# Reshaping a minibinder against a YkgJ family cysteine cluster protein

The target is a YkgJ family cysteine cluster protein from a Candidatus Woesearchaeota archaeon.

Target sequence: MTEKFTKEESLNQYLECEKLLGILFEKSKFCYTECVSKLISRYPTTQPGNVGCCHNNFYISTDKGTSFLDKERERIYGHLKRNNEIINEMKKICDYHSEKGCLTTTHKSPKCVSFICSSYENYLFKKYGIIYSSNEIKKTLLEILSGKISLEEIKTFQDELINDISLIEKITTIK

Starting binder sequence: PSAEEIIDEVARELVSDVRARRAVIRFAKFALGMGMSDEELEEFFRFTEVRYPEDMTPEHFELLRELVYALKRR

The predicted pose of the binder on its target:
Amino acid sequence: MTEKFTKEESLNQYLECEKLLGILFEKSKFCYTECVSKLISRYPTTQPGNVGCCHNNFYISTDKGTSFLDKERERIYGHLKRNNEIINEMKKICDYHSEKGCLTTTHKSPKCVSFICSSYENYLFKKYGIIYSSNEIKKTLLEILSGKISLEEIKTFQDELINDISLIEKITTIK
Amino acid sequence: PSAEEIIDEVARELVSDVRARRAVIRFAKFALGMGMSDEELEEFFRFTEVRYPEDMTPEHFELLRELVYALKRR
Repeated sequence: MTEKFTKEESLNQYLECEKLLGILFEKSKFCYTECVSKLISRYPTTQPGNVGCCHNNFYISTDKGTSFLDKERERIYGHLKRNNEIINEMKKICDYHSEKGCLTTTHKSPKCVSFICSSYENYLFKKYGIIYSSNEIKKTLLEILSGKISLEEIKTFQDELINDISLIEKITTIK
Repeated sequence: PSAEEIIDEVARELVSDVRARRAVIRFAKFALGMGMSDEELEEFFRFTEVRYPEDMTPEHFELLRELVYALKRR
């Protein structure tokens, strides 16, 4: 059943899943509608570009098996890195952060692709009935990169994401 | 062993269908990670049976329920 994939094949499978996750996040819009607006209301001097969870260069993976993905990201996007501001002792704005979002549009690390906070997970469940687990998504993405996952499992994972996107679209259209 | 490891092992051992197995794992880890009360868990189980019937059989939903309650009580 399970066959080994080339590094290029595994990366392409990863990138397809990354695209689906990006669509899910773009359509749900939690960070811009529920998180940023509340922070600005509570702390009026906060600038919108300085909020969010993309700090301290989390695109740098600590997981094994990401070296090919990481090399491709550096090749494609490395020249776009910025010397972004250190906000305080504990927080530096990510090298790839910009006014229009992340400068990398593909080849994100498994953490960057998969992670949302528990408030976002709860939001997806309460509003759309979507069951999202950042840790399980990350685990699946790492298995895809390493070729340790069958085509059937990859297809099932993609179908889960497509169904979630469809739920967001259906509920958004009704309103 | 951690709750997550138990979920992985039980689902892999008892659920052969890939889609159902992934759903059991996904839903169990979500329910425990959210820290739901017993009342919230009952609403969660009813909701998932209505929303995701194509992912799991009734027997898989009973396994999910038993697994979550057993691990919550540890």

All structures and binding outcomes here are computational estimates, and none has been measured.

## Around target F125 and N122

Against the starting design, F47Q is predicted to make a better binder. In the binder's helix 3, F47 rests against target F125 and G129, whereas glutamine only grazes F125. Less packing does not explain the gain. The change is kept, and this mutant becomes the running best.

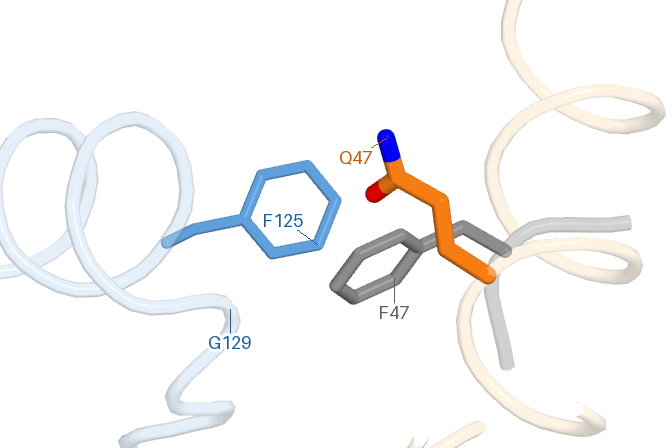
F47Q beside target F125 and G129, with the old side chain in gray, the new one in orange and target residues in blue. Throughout, dashed lines are the polar contacts of just the one model drawn; the text counts only contacts that most of the models share.

The M34Q mutant shows essentially unchanged predicted binding. Methionine in helix 2 lies against target N122, and the similarly sized but polar glutamine keeps only a light touch. This contact seems to contribute little, and M34 stays.

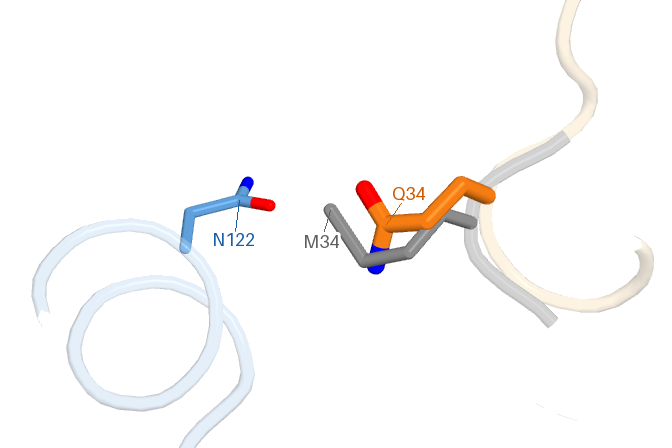
M34Q beside target N122.

## Helix 2 and the loop after helix 3

R22K is predicted to be strongly affinity-reducing. R22, in helix 2, packs against target T156, F157 and E160 and forms a salt bridge with E160. With lysine, the binder cannot be placed reliably on the target. Since the charge is preserved, arginine's reach and flat, hydrogen-bonding guanidinium group probably matter. R22 stays.

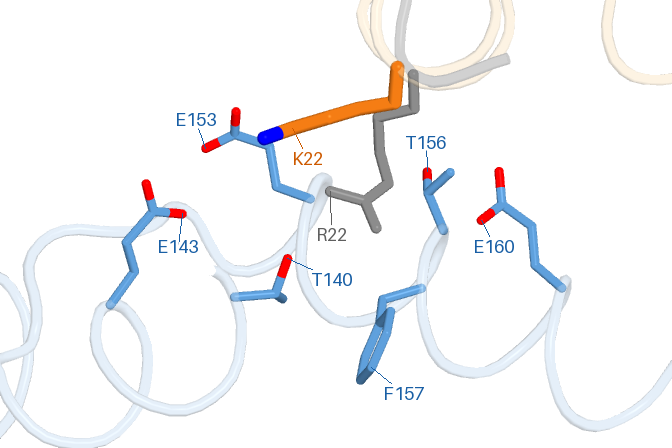
R22K among target T140, E143, E153, T156, F157 and E160.

If the binder takes Y52M, its complex with the target is expected to form far less readily. From the loop after helix 3, Y52 hydrogen-bonds to the backbone of target G129 and leans on I131. Methionine has neither ring nor hydroxyl and makes no lasting contact, which probably accounts for the loss. The change is dropped.

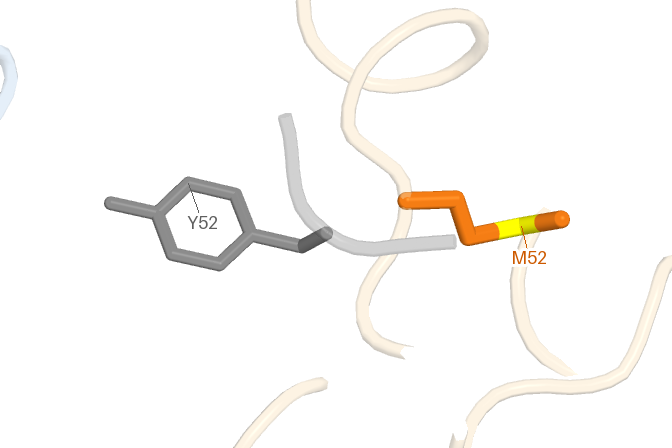
Y52M, with the old binder laid onto the new pose and no target residue near enough to draw.

## Facing target I131 and E136

Together, A28G, Q47F and T48V leave predicted affinity about the same. Binder position 28 stays out of steady contact, F47 returns to target F125 and G129, and V48 brushes I131 as threonine does. Binder R21 gains a salt bridge to target E153, I25 settles against E136, and R26 trades its bridge to E160 for one to D164. Opposing effects may cancel, and the running best stands.

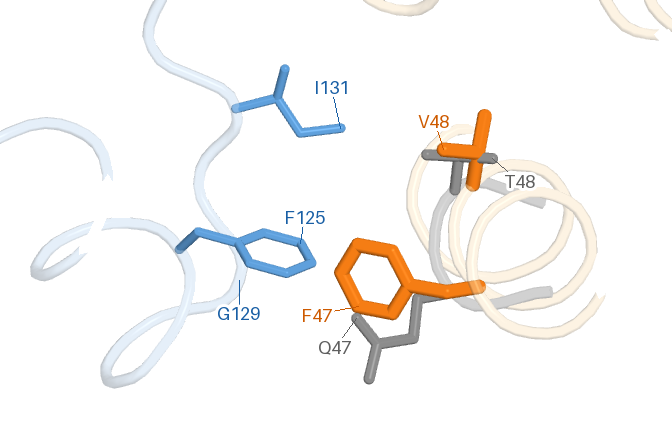
Q47F and T48V near target F125, G129 and I131.

The predicted grip of the K29H mutant tightens. In helix 2, K29 forms a salt bridge with target E136 but also sits near the like charge of K139. Histidine, usually neutral, keeps the packing on E136 without the bridge or the repulsion. Binder R22 now pairs with E136, while F30 reaches target E121 and T48 reaches I131. An uncharged ring seems to suit this spot between opposite charges, and the mutant becomes the running best.

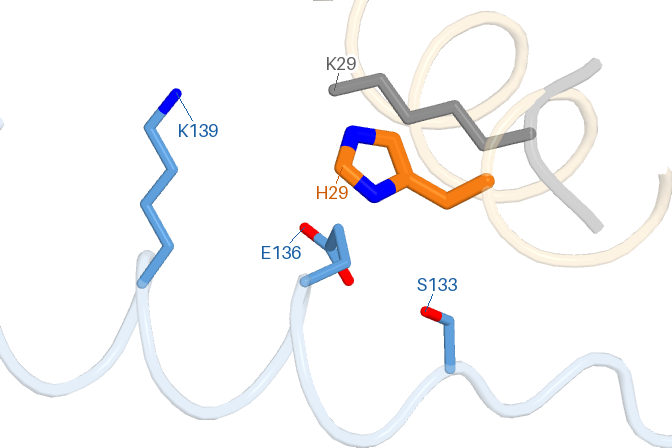
K29H beside target S133, E136 and K139.

## Facing target E153 and E160

Against the running best, R21K, R26L and F27L are together predicted to make a far poorer binder. Before these helix 2 changes, R21 forms a salt bridge with target E153, R26 pairs with and packs against E160, and F27 contacts I131. Afterward, no dependable binding arrangement emerges. Leucine cannot pair with a carboxylate, but no single change can be blamed, and all are discarded.

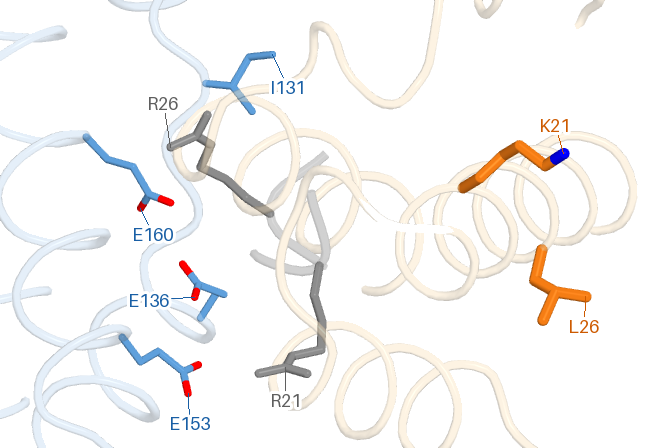
R26L and R21K, laid onto the earlier design's pose, near target I131, E136, E153 and E160.

The mutant carrying R19K, R26I and F44L shows greatly reduced predicted binding. Binder R19 only skims target T156, but R26 holds its bridge to E160, and F44 in helix 3 covers F125 and I131. The mutant's placement on the target is uncertain. Losing R26's charge is again a suspect, as is shrinking F44, though neither is isolated. The running best stays.

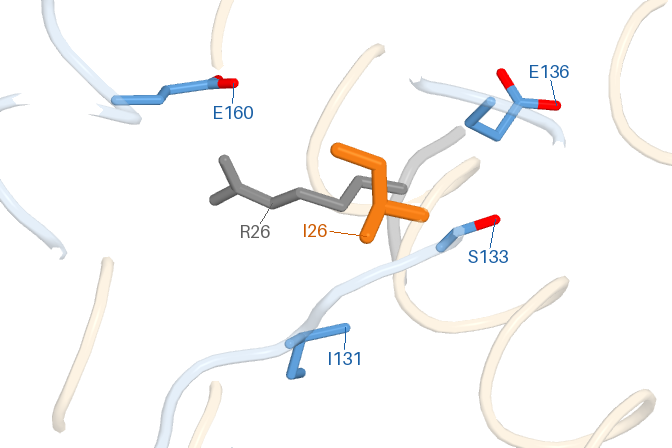
R26I near target I131, S133, E136 and E160.

## Helix 1 and its partners in the interface

R12Y is predicted to be affinity-reducing. R12, in helix 1, forms a salt bridge with target E143 while lying near the positive K139. Tyrosine gives up both and hydrogen-bonds to target E153, and binder R22 loses its packing against E160. In this background, the new bond apparently does not repay those lost contacts, so the running best keeps R12.

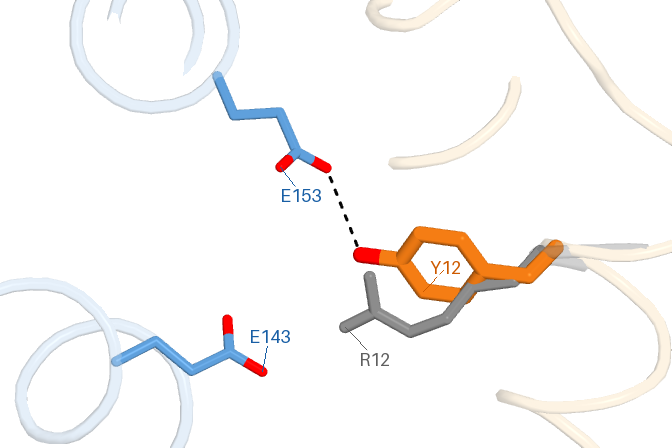
R12Y with target E143 and E153.

If the binder takes R12Y, H29Y and Q47F together, the complex is expected to form more readily. Y12 again swaps target E143 for E153. Where H29 packs only against target E136, the larger Y29 spreads across N135, E136 and K139, and F47 regains F125 and G129. Binder E4 now hydrogen-bonds to and rests on target N135, and R22 bonds to T140, although T48 leaves I131 and R51 leaves G129.

Y29 is a plausible contributor, since R12Y alone is unfavorable and Q47F undoes an earlier gain. It is not tested alone, however, so the credit belongs to the combination. All three changes enter the running best.

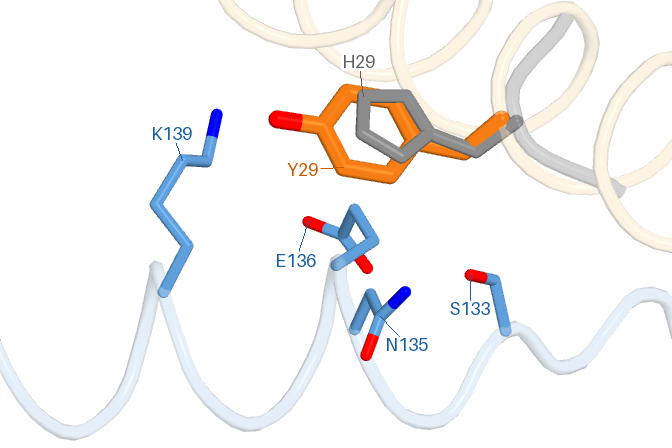
H29Y beside target S133, N135, E136 and K139.

## The arginines of helix 2

Within the binder, R22S decreases predicted affinity. R22 now bridges target E136 and E160, hydrogen-bonds to T140, and packs against T156, F157 and E160. The short serine manages only a hydrogen bond to E160, so losing this network is the likely cost. The contacts do not explain why serine does less harm than lysine did in an earlier background. R22 is retained.

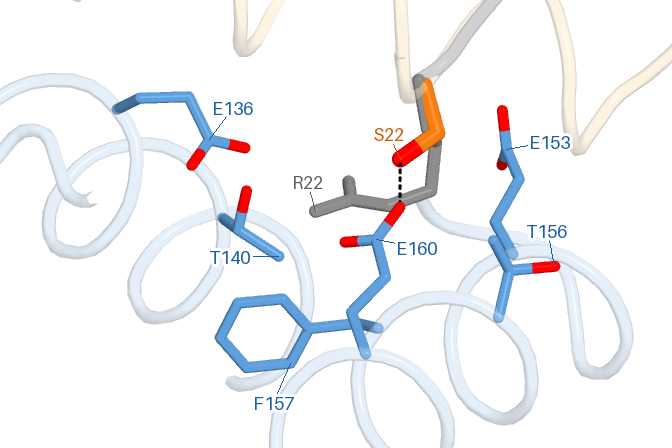
R22S among target E136, T140, E153, T156, F157 and E160.

The predicted grip of the R21M mutant loosens sharply. Binder R21 forms a salt bridge with target E153, and with methionine no trustworthy complex is modelled. Methionine is long and flexible but uncharged, which suggests that arginine's charged tip matters against this acidic surface. The change is set aside.

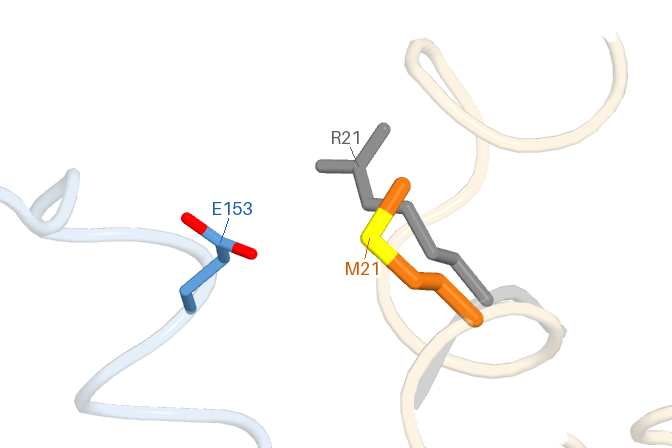
R21M, laid onto the earlier design's pose, beside target E153.

## From target F125 to K139

Against the running best, E4M, I25Q and F30E are predicted to leave a much weaker binder. Beforehand, binder E4 bonds to target N135, I25 lightly touches E136 and K139, and F30 nestles against F125, I131 and Y132. The mutant finds no convincing position. Putting a carboxylate against that hydrophobic patch is probably costly, but the changes cannot be separated, and none is kept.

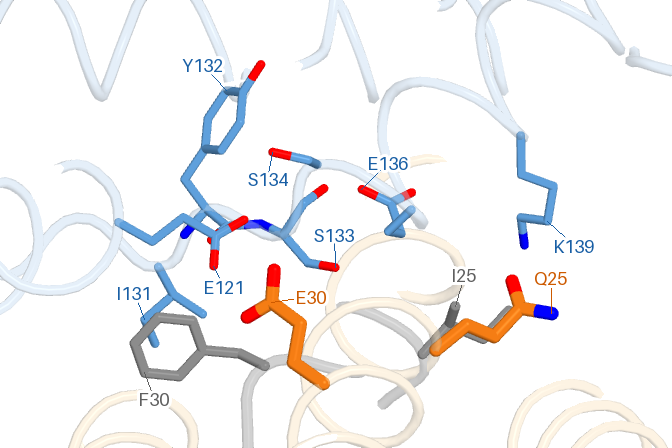
F30E and I25Q, laid onto the earlier design's pose, near target E121, I131, Y132, S133, S134, E136 and K139.

The mutant combining R22A, F30E and F47M shows far weaker predicted binding. It removes the side chain that links target E136, T140 and E160, and replaces the binder rings at 30 and 47 that lie on target F125. Again the modelled placement is unreliable. The result fits the other substitutions of R22 without assigning blame, and the running best holds.

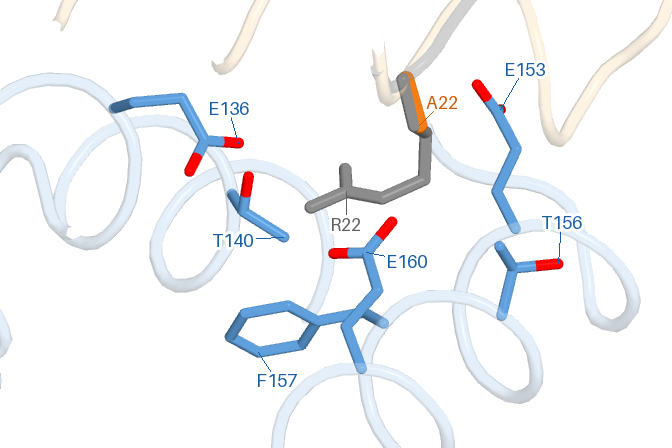
R22A, laid onto the earlier design's pose, among target E136, T140, E153, T156, F157 and E160.

F30Y is predicted to be roughly affinity-neutral. Tyrosine preserves the ring's packing against target F125, I131 and Y132 and also reaches E121. Meanwhile, binder R22 loses its bond to target T140 and R26 its packing against E160. The patch appears to accept either ring, and F30 stays.

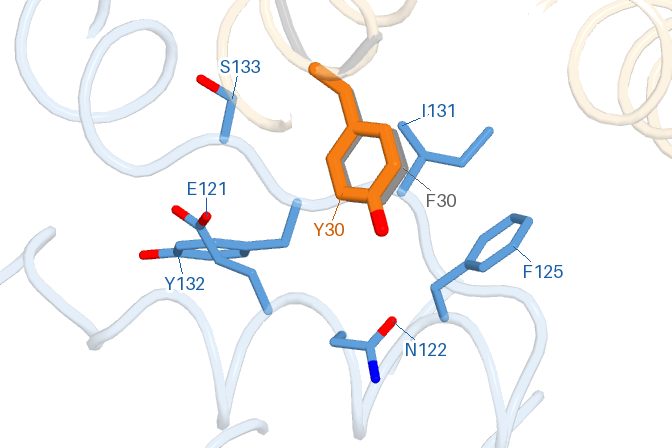
F30Y among target E121, N122, F125, I131, Y132 and S133.

If the binder takes D8E, Y29S and M34Q, the complex is expected to form less readily. In helix 1, E8 keeps the packing and salt bridge that D8 makes with target K139. Q34 trades target N122 for a hydrogen bond to E121, and binder R26 gains contact with I131. S29 gives up target N135, E136 and K139 and scarcely reaches S133. With D8E conservative and M34Q neutral earlier, the lost ring is the likeliest cause, though it is not isolated. The changes are dropped.

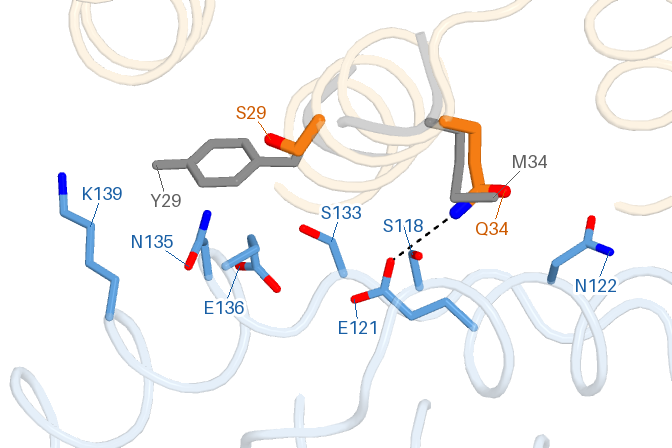
Y29S and M34Q near target S118, E121, N122, S133, N135, E136 and K139.

Within the binder, F44W greatly decreases predicted affinity. Tryptophan contacts target F125 and I131 just as phenylalanine does, but nearby binder F47 loses target G129. The bulkier ring may crowd helix 3, although the contacts hardly explain so large a drop. F44 remains.

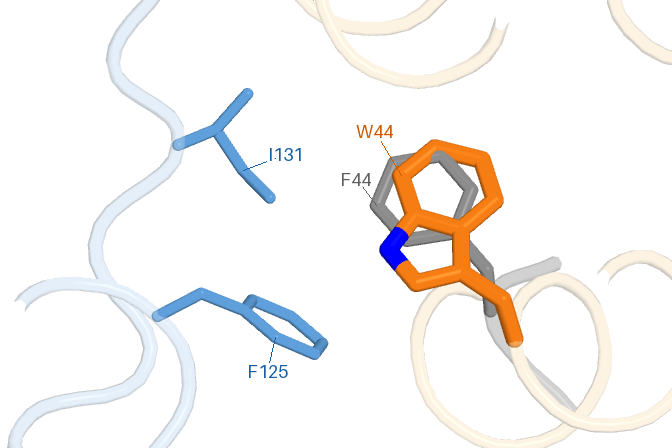
F44W beside target F125 and I131.

## What the target asks of a binder

The best design overall is the mutant formed by R12Y, H29Y and Q47F. With position 47 back to phenylalanine, it differs from the start only by R12Y and K29Y. It is predicted to bind far better than the start, through a confidently modelled interface.

Final binder sequence: PSAEEIIDEVAYELVSDVRARRAVIRFAYFALGMGMSDEELEEFFRFTEVRYPEDMTPEHFELLRELVYALKRR

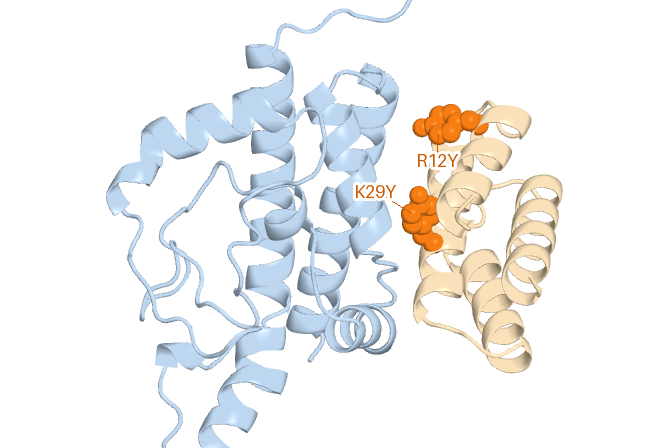
The whole final complex, with the target in pale blue, the binder in pale orange and side chains that differ from the start as orange spheres.

The predictions favor arginine at binder positions 21 and 22, facing the target's acidic E153, E136 and E160. At 22, even lysine is no substitute. R26, against target E160, also seems worth keeping, though it is only replaced alongside other changes.

On the hydrophobic patch around target F125 and I131, they favor aromatic side chains: phenylalanine or tyrosine at binder position 30, phenylalanine at 44 and tyrosine at 52. At 29, beside target E136 and K139, an uncharged ring is preferred. Binder D8 and E4 add contacts with target K139 and N135, although their individual worth is unknown. Position 34 tolerates glutamine, while the best choices at 12 and 47 appear to depend on the accompanying changes.

The predictions argue against removing the helix 2 arginines at 21 and 22, enlarging F44 or stripping the ring from 52. Less directly, they also disfavor an acid at 30 and a small side chain at 29.